# Reading substitutions in a minibinder

The target is a GatB/YqeY domain-containing protein from Alphaproteobacteria.

Target sequence: MRAKIAESLKTAMKAQDKHRLPTLRLIQAAIHDRDIANRGAGKEPASDEEILQILAKMVKQREESAKAFEDGKRPELAAQERGEMEIIRGFLPTQLDDAAVTAAAREAIAATGAASQKDMGKVIAALKQKYAGQMDFGKASGIVKALLQ

Starting binder: SRERRRELREDIASFRRSLRELARLLRGLRAAPPSDANAAEYRVPLRRYQTIAGFEAQARRDLAQ

In silico complex, binder last:
């Protein structure tokens, strides 16, 4: 993941791609900030999972910003936010909708043999292994908890 | 290295251009009467400004090393 983003930035610099460059620089800066925070906590540089979480957060923020600009009758600013969102989404796998998350949670419960909420950790670990970057695991935890009542 | 220092200077220049554009947008919004509808229009570019200012500050720290 990190190498793909760095390569995309170098390609955009060589091409003088004014559309992609500012967004790619923001992505690289956000990963760098995470690397610094991890080092200060005695941790390894940002993992692929952490990078995907950073990208997902950036997409969500731009989605909310685009809506706010449309509500404020600033369609040109909304379009700019959506253009940035498209660039970031190019690094993300396809996201599961709520029905697909629920189905994946049932599958993971069955595959792990989970019977109660004390088994949450192994269910979530299985989901993270199979669906990294494709779902909000905080939301998935709530769904798994409800299914294991 | 010389290449890394050049890249940092380019990043700083790009961040500063973005900050100037956001500052102009924020000043334009302050010229209008405040309202609930304007709060989000102001909050979004303000948050973006703060984020990019942090990235510039970090790039400057890296360049100083």
């Amino acid at each position: 993941m990190r190498a793909k983003i760095a390569e995309s930035l170098k390609t955009a610099m060589k091409a003088q791609d004014k559309h992609r460059l500012p967004t790619l620089r923001l992505i690289q800066a956000a990963i760098h900030d995470r690397d610094i925070a991890n080092r200060g906590a005695g941790k390894e540089p940002a993992s692929d999972e952490e990078i995907l979480q950073i990208l997902a957060k950036m997409v969500k923020q731009r989605e909310e910003s685009a809506k706010a600009f449309e509500d404020g009758k600033r369609p040109e600013l909304a379009a700019q936010e959506r253009g940035e969102m498209e660039i970031i989404r190019g690094f993300l796998p396809t996201q599961l909708d709520d029905a697909a998350v629920t189905a994946a949670a049932r599958e993971a419960i069955a595959a792990t043999g989970a019977a109660s909420q004390k088994d949450m950790g192994k269910v979530i670990a299985a989901l993270k292994q199979k669906y990294a970057g494709q779902m909000d695991f905080g939301k998935a935890s709530g769904i798994v908890k409800a299914l294991l009542q | 290295s010389r290449e890394r220092r050049r890249e940092l200077r380019e990043d700083i220049a790009s961040f500063r251009r973005s900050l100037r554009e956001l500052a102009r947008l924020l000043r334009g919004l302050r010229a209008a009467p405040p309202s609930d509808a304007n709060a989000a229009e102001y909050r979004v570019p303000l948050r973006r400004y703060q984020t990019i200012a942090g990235f510039e500050a970090q790039a400057r720290r890296d360049l100083a090393q």

All structures and binding effects here are computed predictions, not measurements.

## 1. R48Q

In the starting design, our first baseline, binder Arg48 on helix 2 forms salt bridges with target Glu81 and Glu84, near target Arg62. What does R48Q do to predicted affinity?

It reduces it sharply, leaving no reliable pose. Neutral glutamine probably cannot replace the charge pairing.

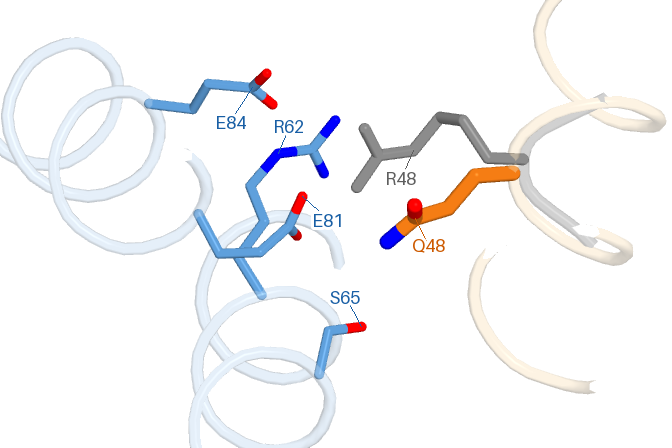
R48Q overlaid on the baseline pose, with the old side chain gray, the new orange, and target Arg62, Ser65, Glu81 and Glu84 blue. These views use one predicted model apiece and draw its polar contacts as dashes; only those that persist from model to model count as bonds in the text.

## 2. I52F

Binder Ile52, on helix 2, rests against target Leu26. True or false: I52F is predicted to bind less tightly than the baseline?

True, far less tightly. The binder's placement becomes uncertain, perhaps because the ring is too bulky here.

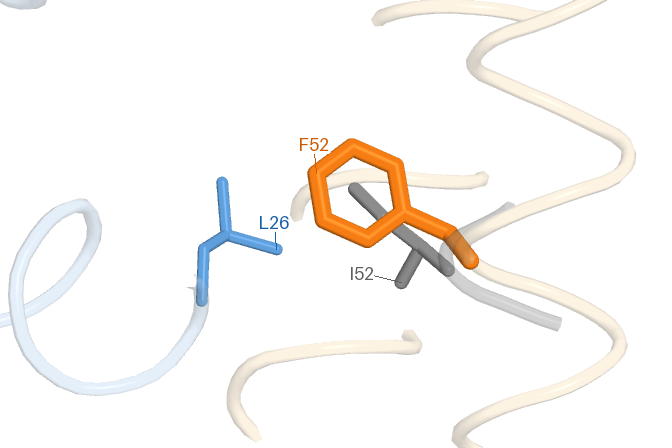
I52F beside target Leu26.

## 3. V44S

Binder Val44, on helix 2, touches target Ser65 and Phe69. If we make V44S, do we lose affinity?

No, predicted affinity holds. Serine hydrogen-bonds to target Ser65, possibly offsetting lost packing against target Phe69 and, elsewhere, Leu77. The baseline keeps valine.

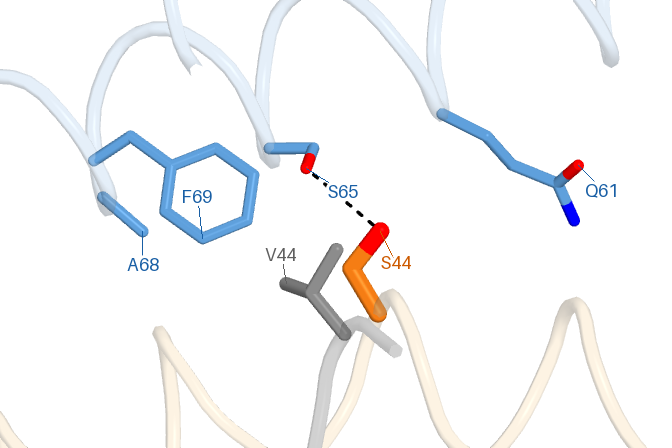
V44S among target Gln61, Ser65, Ala68 and Phe69.

## 4. R48P

This candidate replaces binder Arg48, partner of target Glu81 and Glu84, with proline. Does R48P tighten or loosen the modelled complex?

It loosens it greatly, and no convincing pose emerges. Losing the charge is again the likely cause, and proline may also distort the helix.

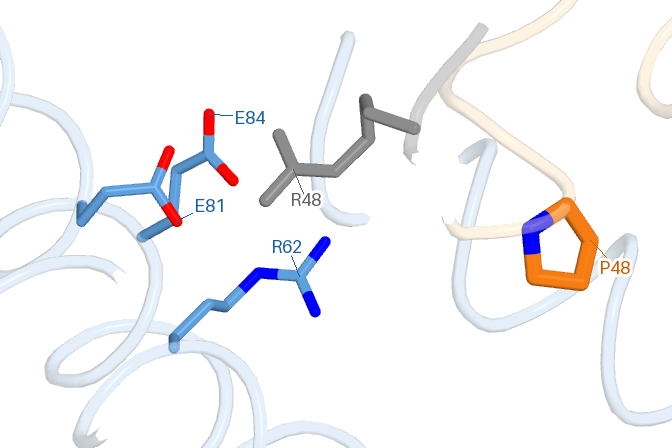
R48P overlaid on the baseline pose, with target Arg62, Glu81 and Glu84.

## 5. E41D

Binder Glu41, on helix 2, lies against target Gly72. Is E41D predicted to be the better binder?

No, it is comparable and is not kept. The shorter aspartate only grazes target Ala68, Phe69 and Gly72, suggesting the original contact contributes little.

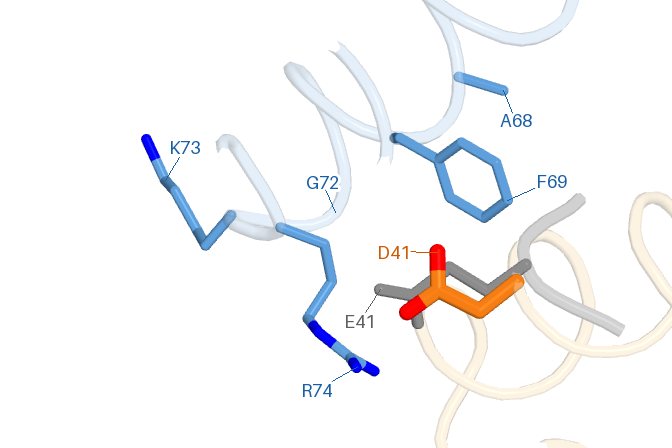
E41D near target Ala68, Phe69, Gly72 and Arg74.

## 6. D11L

Binder Asp11, on helix 1, forms a salt bridge with target Arg25. What does D11L do to predicted affinity?

It leaves it about the same, so aspartate stays. Leucine leans on target Arg25 and binder Phe15 reaches target Ala29, which may compensate for the missing bridge.

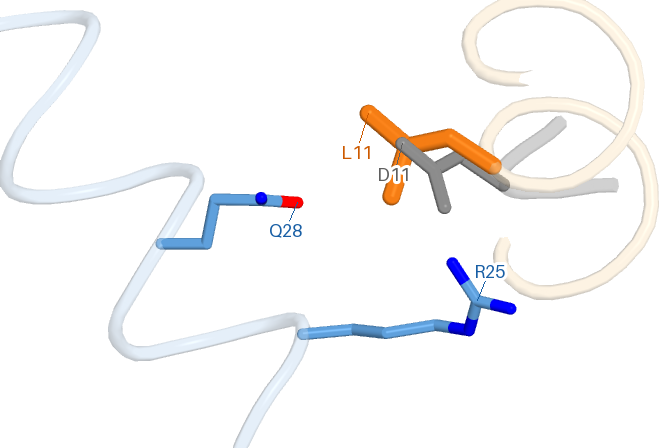
D11L beside target Arg25 and Gln28.

## 7. E10V

Binder Glu10, on helix 1, only brushes target Met13 and Arg25. True or false: E10V weakens predicted binding?

True, severely, with no dependable pose. Such faint contacts do not explain this, though β-branched valine may destabilize the helix.

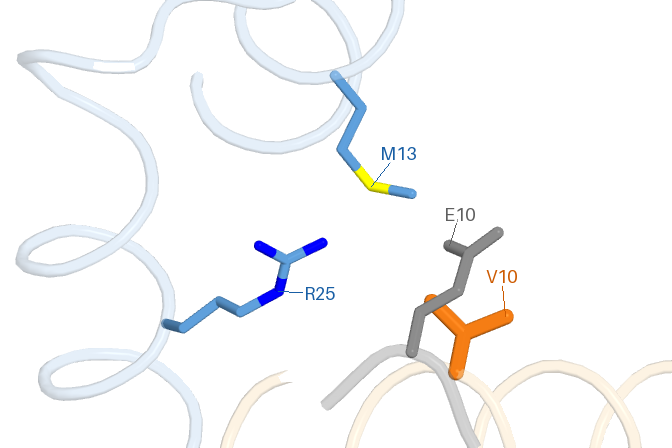
E10V near target Met13 and Arg25.

## 8. L29A

Binder Leu29, on helix 1, scarcely reaches Arg74 in a target loop. If we make L29A, do we lose affinity?

No, predicted affinity rises, and this candidate becomes the baseline. Alanine makes no lasting target contact, but binder Ala40 now meets target Phe69. Removing bulk may let the neighbouring surfaces settle together.

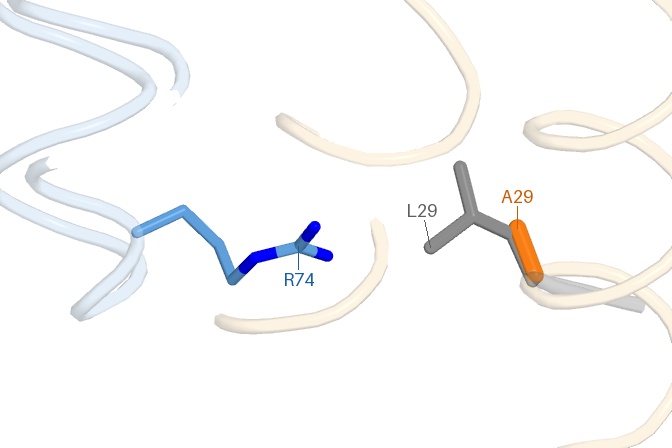
L29A near target Arg74.

## 9. G28E/E41M

Binder Gly28, on helix 1, has no consistent partner, while binder Glu41 now pairs with target Arg74. Does G28E/E41M tighten or loosen the modelled complex?

It tightens it, and both substitutions carry forward. Glu28 takes over the salt bridge and Met41 covers target Phe69, Gly72 and Arg74, although binder Ala40 and Pro45 lose contact with that phenylalanine. Dividing charge pairing and packing between two positions may help, but neither substitution can be credited alone.

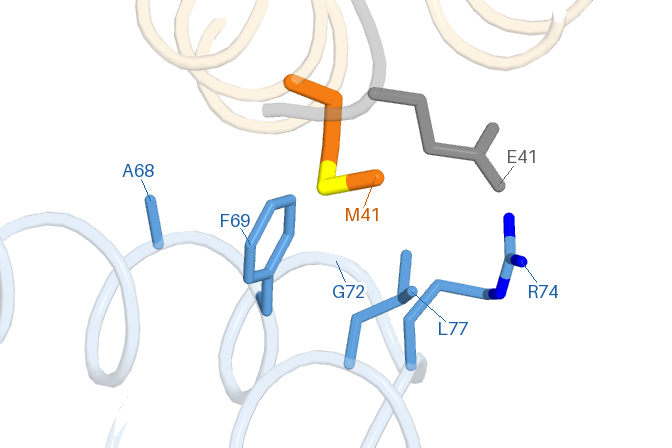
E41M among target Phe69, Gly72, Arg74 and Leu77.

## 10. E10D

In this baseline, binder Glu10 forms a salt bridge with target Arg25. Is E10D predicted to bind better?

No, about equally, so glutamate remains. Aspartate hardly reaches that arginine, and binder Asp11 stops packing against it. The Glu10 bridge appears dispensable.

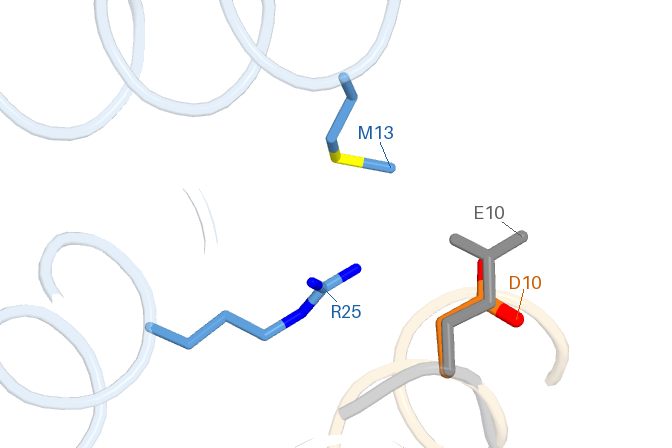
E10D near target Met13 and Arg25.

## 11. E10M

E10M removes the charge that pairs binder Glu10 with target Arg25. What happens to predicted affinity?

It barely changes, and the baseline stands. Methionine only skims the arginine, so charge seems unnecessary here.

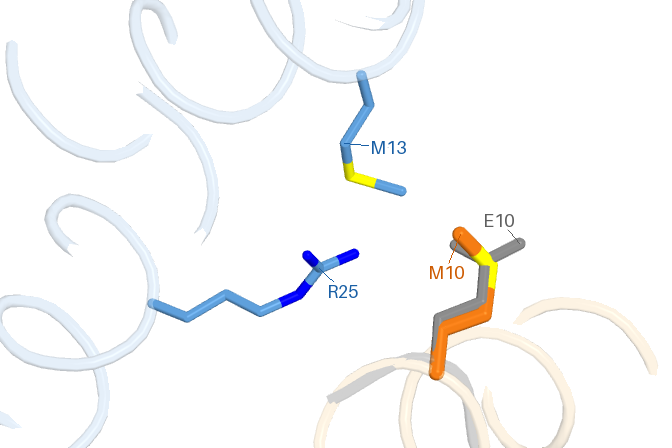
E10M near target Met13 and Arg25.

## 12. E10Q

E10Q swaps the same binder glutamate, opposite target Arg25, for a similarly sized amide. True or false: predicted binding weakens?

False; it is roughly equal, and the baseline is unchanged. Glutamine lightly touches target Met13 and Arg25. Valine's result may therefore reflect shape more than charge, though it comes from an earlier baseline.

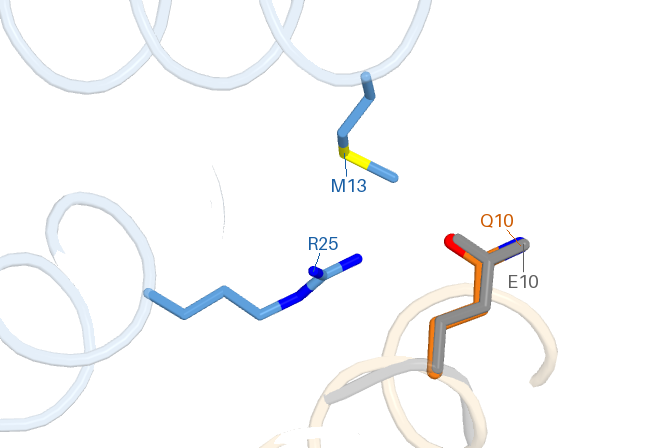
E10Q near target Met13 and Arg25.

## 13. F55Y

Binder Phe55, on helix 2, lies across target Leu26, Ala29, Ala30 and Asp33. If we make F55Y, do we lose affinity?

No, predicted affinity is maintained. Tyrosine keeps the same contacts, suggesting that the shared ring does the work. The baseline retains phenylalanine.

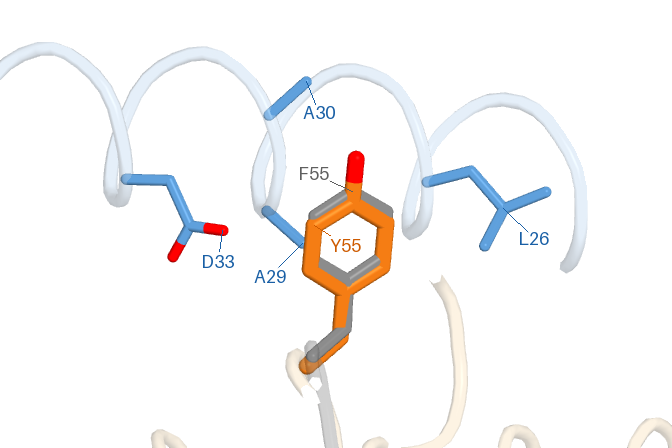
F55Y against target Leu26, Ala29, Ala30 and Asp33.

## 14. F15V/F55Y

Binder Phe15, on helix 1, contacts target Arg25 and Leu26, adjoining the patch under binder Phe55. Does F15V/F55Y tighten or loosen the modelled complex?

It loosens it drastically, leaving no trustworthy pose. Since F55Y alone is tolerated, F15V is the likely cause: valine probably cannot fill the ring's space.

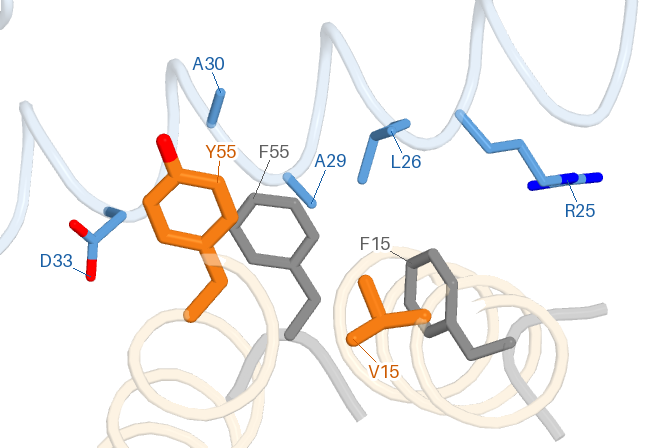
F15V/F55Y with target Arg25, Leu26, Ala29, Ala30 and Asp33.

## 15. R2E

Binder Arg2, at the start of helix 1, has no persistent target contact. Is R2E predicted to be the better binder?

No, it is comparable and is set aside. Glutamate finds no partner either, presumably sitting too far away for the charge reversal to matter.

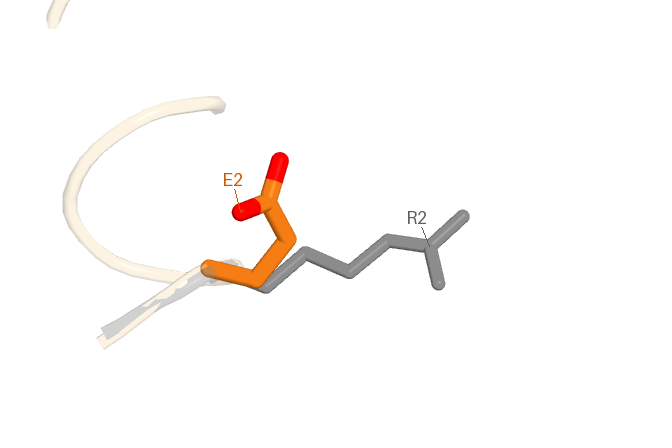
R2E, with no target residue close enough to draw.

## 16. L25E/M41R

Binder Leu25, on helix 1, touches target Leu77, while binder Met41 covers target Phe69, Gly72 and Arg74. What does L25E/M41R do to predicted affinity?

It reduces it greatly. Glu25 makes no stable contact, Arg41 sits against the like-charged target Arg74, and binder Asp11 and Phe15 lose packing. Repulsion and lost hydrophobic contact could both contribute, and this candidate cannot separate them.

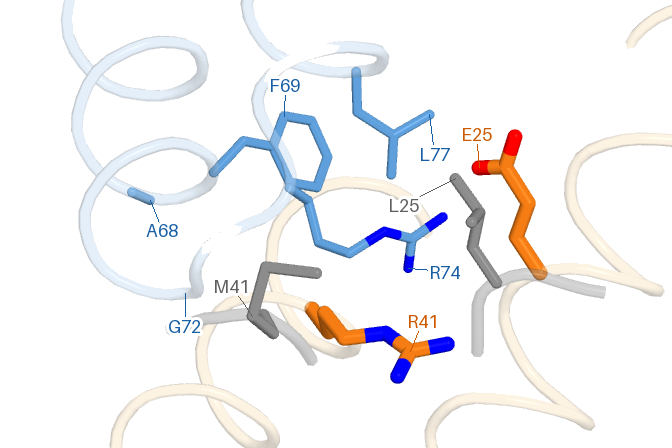
L25E/M41R with target Phe69, Gly72, Arg74 and Leu77.

## 17. P45T

Binder Pro45, on helix 2, has no regular target contact in this baseline. If we make P45T, do we lose affinity?

No, we gain predicted affinity, and P45T joins the baseline. Threonine merely grazes target Phe69, but binder Val44 reaches target Ala68, and binder Arg47 rests on target Gln61 and hydrogen-bonds to its backbone. Binder Asp11 loses packing against target Arg25. Replacing proline may relax the helix and position its neighbours better.

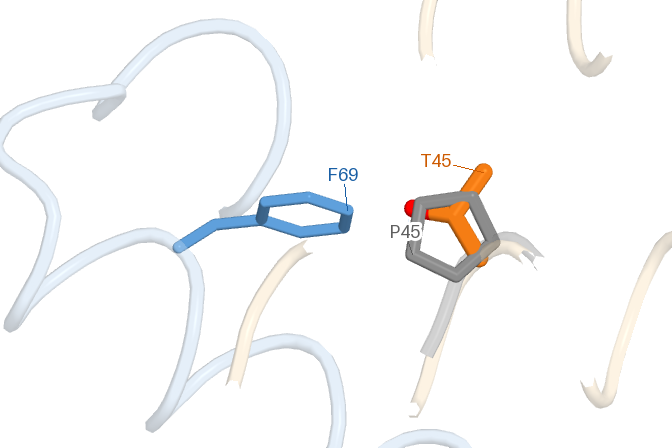
P45T beside target Phe69.

## 18. Q58R

Binder Gln58, on helix 2, leans on target Ile36. Does Q58R tighten or loosen the modelled complex?

Neither, so glutamine stays. Arginine adds contact with target His32 while binder Ser14 loses target Arg25, possibly an even trade.

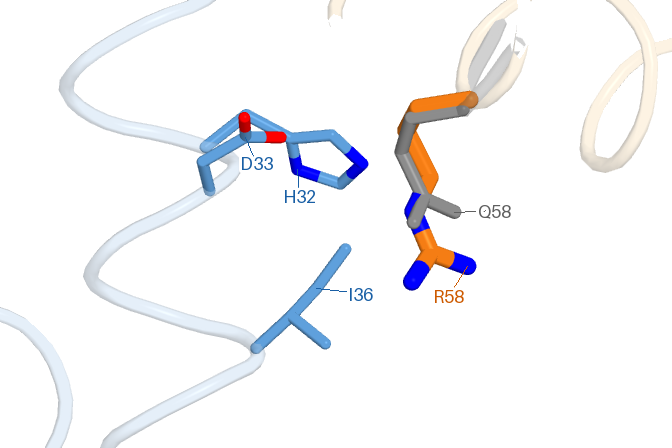
Q58R near target His32, Asp33 and Ile36.

## What the predictions favor

The best design carries G28E/L29A/E41M/P45T. It has a confidently modelled interface and is predicted to bind far better than the start.

Its sequence: SRERRRELREDIASFRRSLRELARLLREARAAPPSDANAAMYRVTLRRYQTIAGFEAQARRDLAQ

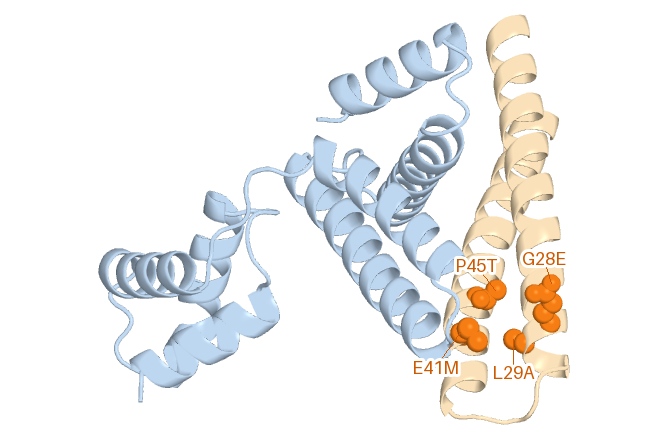
The final complex, with the target pale blue, the binder pale orange and substituted side chains as orange spheres.

On binder helix 2, the predictions favor arginine at 48 facing target Glu81 and Glu84, isoleucine at 52 against target Leu26, and an aromatic ring at 55 over target Leu26, Ala29 and Ala30. On helix 1, they favor phenylalanine at 15 against target Arg25 and Leu26.

Around target Phe69, Arg74 and Leu77, the favored binder combination is hydrophobic Leu25 and Met41, acidic Glu28, small Ala29, and threonine in place of proline at 45. Binder positions 2, 11, 44 and 58 tolerate the substitutions tried.

The predictions argue against removing the binder's charge at 48, enlarging 52 to phenylalanine, shrinking 15, placing valine at 10, or combining glutamate at 25 with arginine at 41.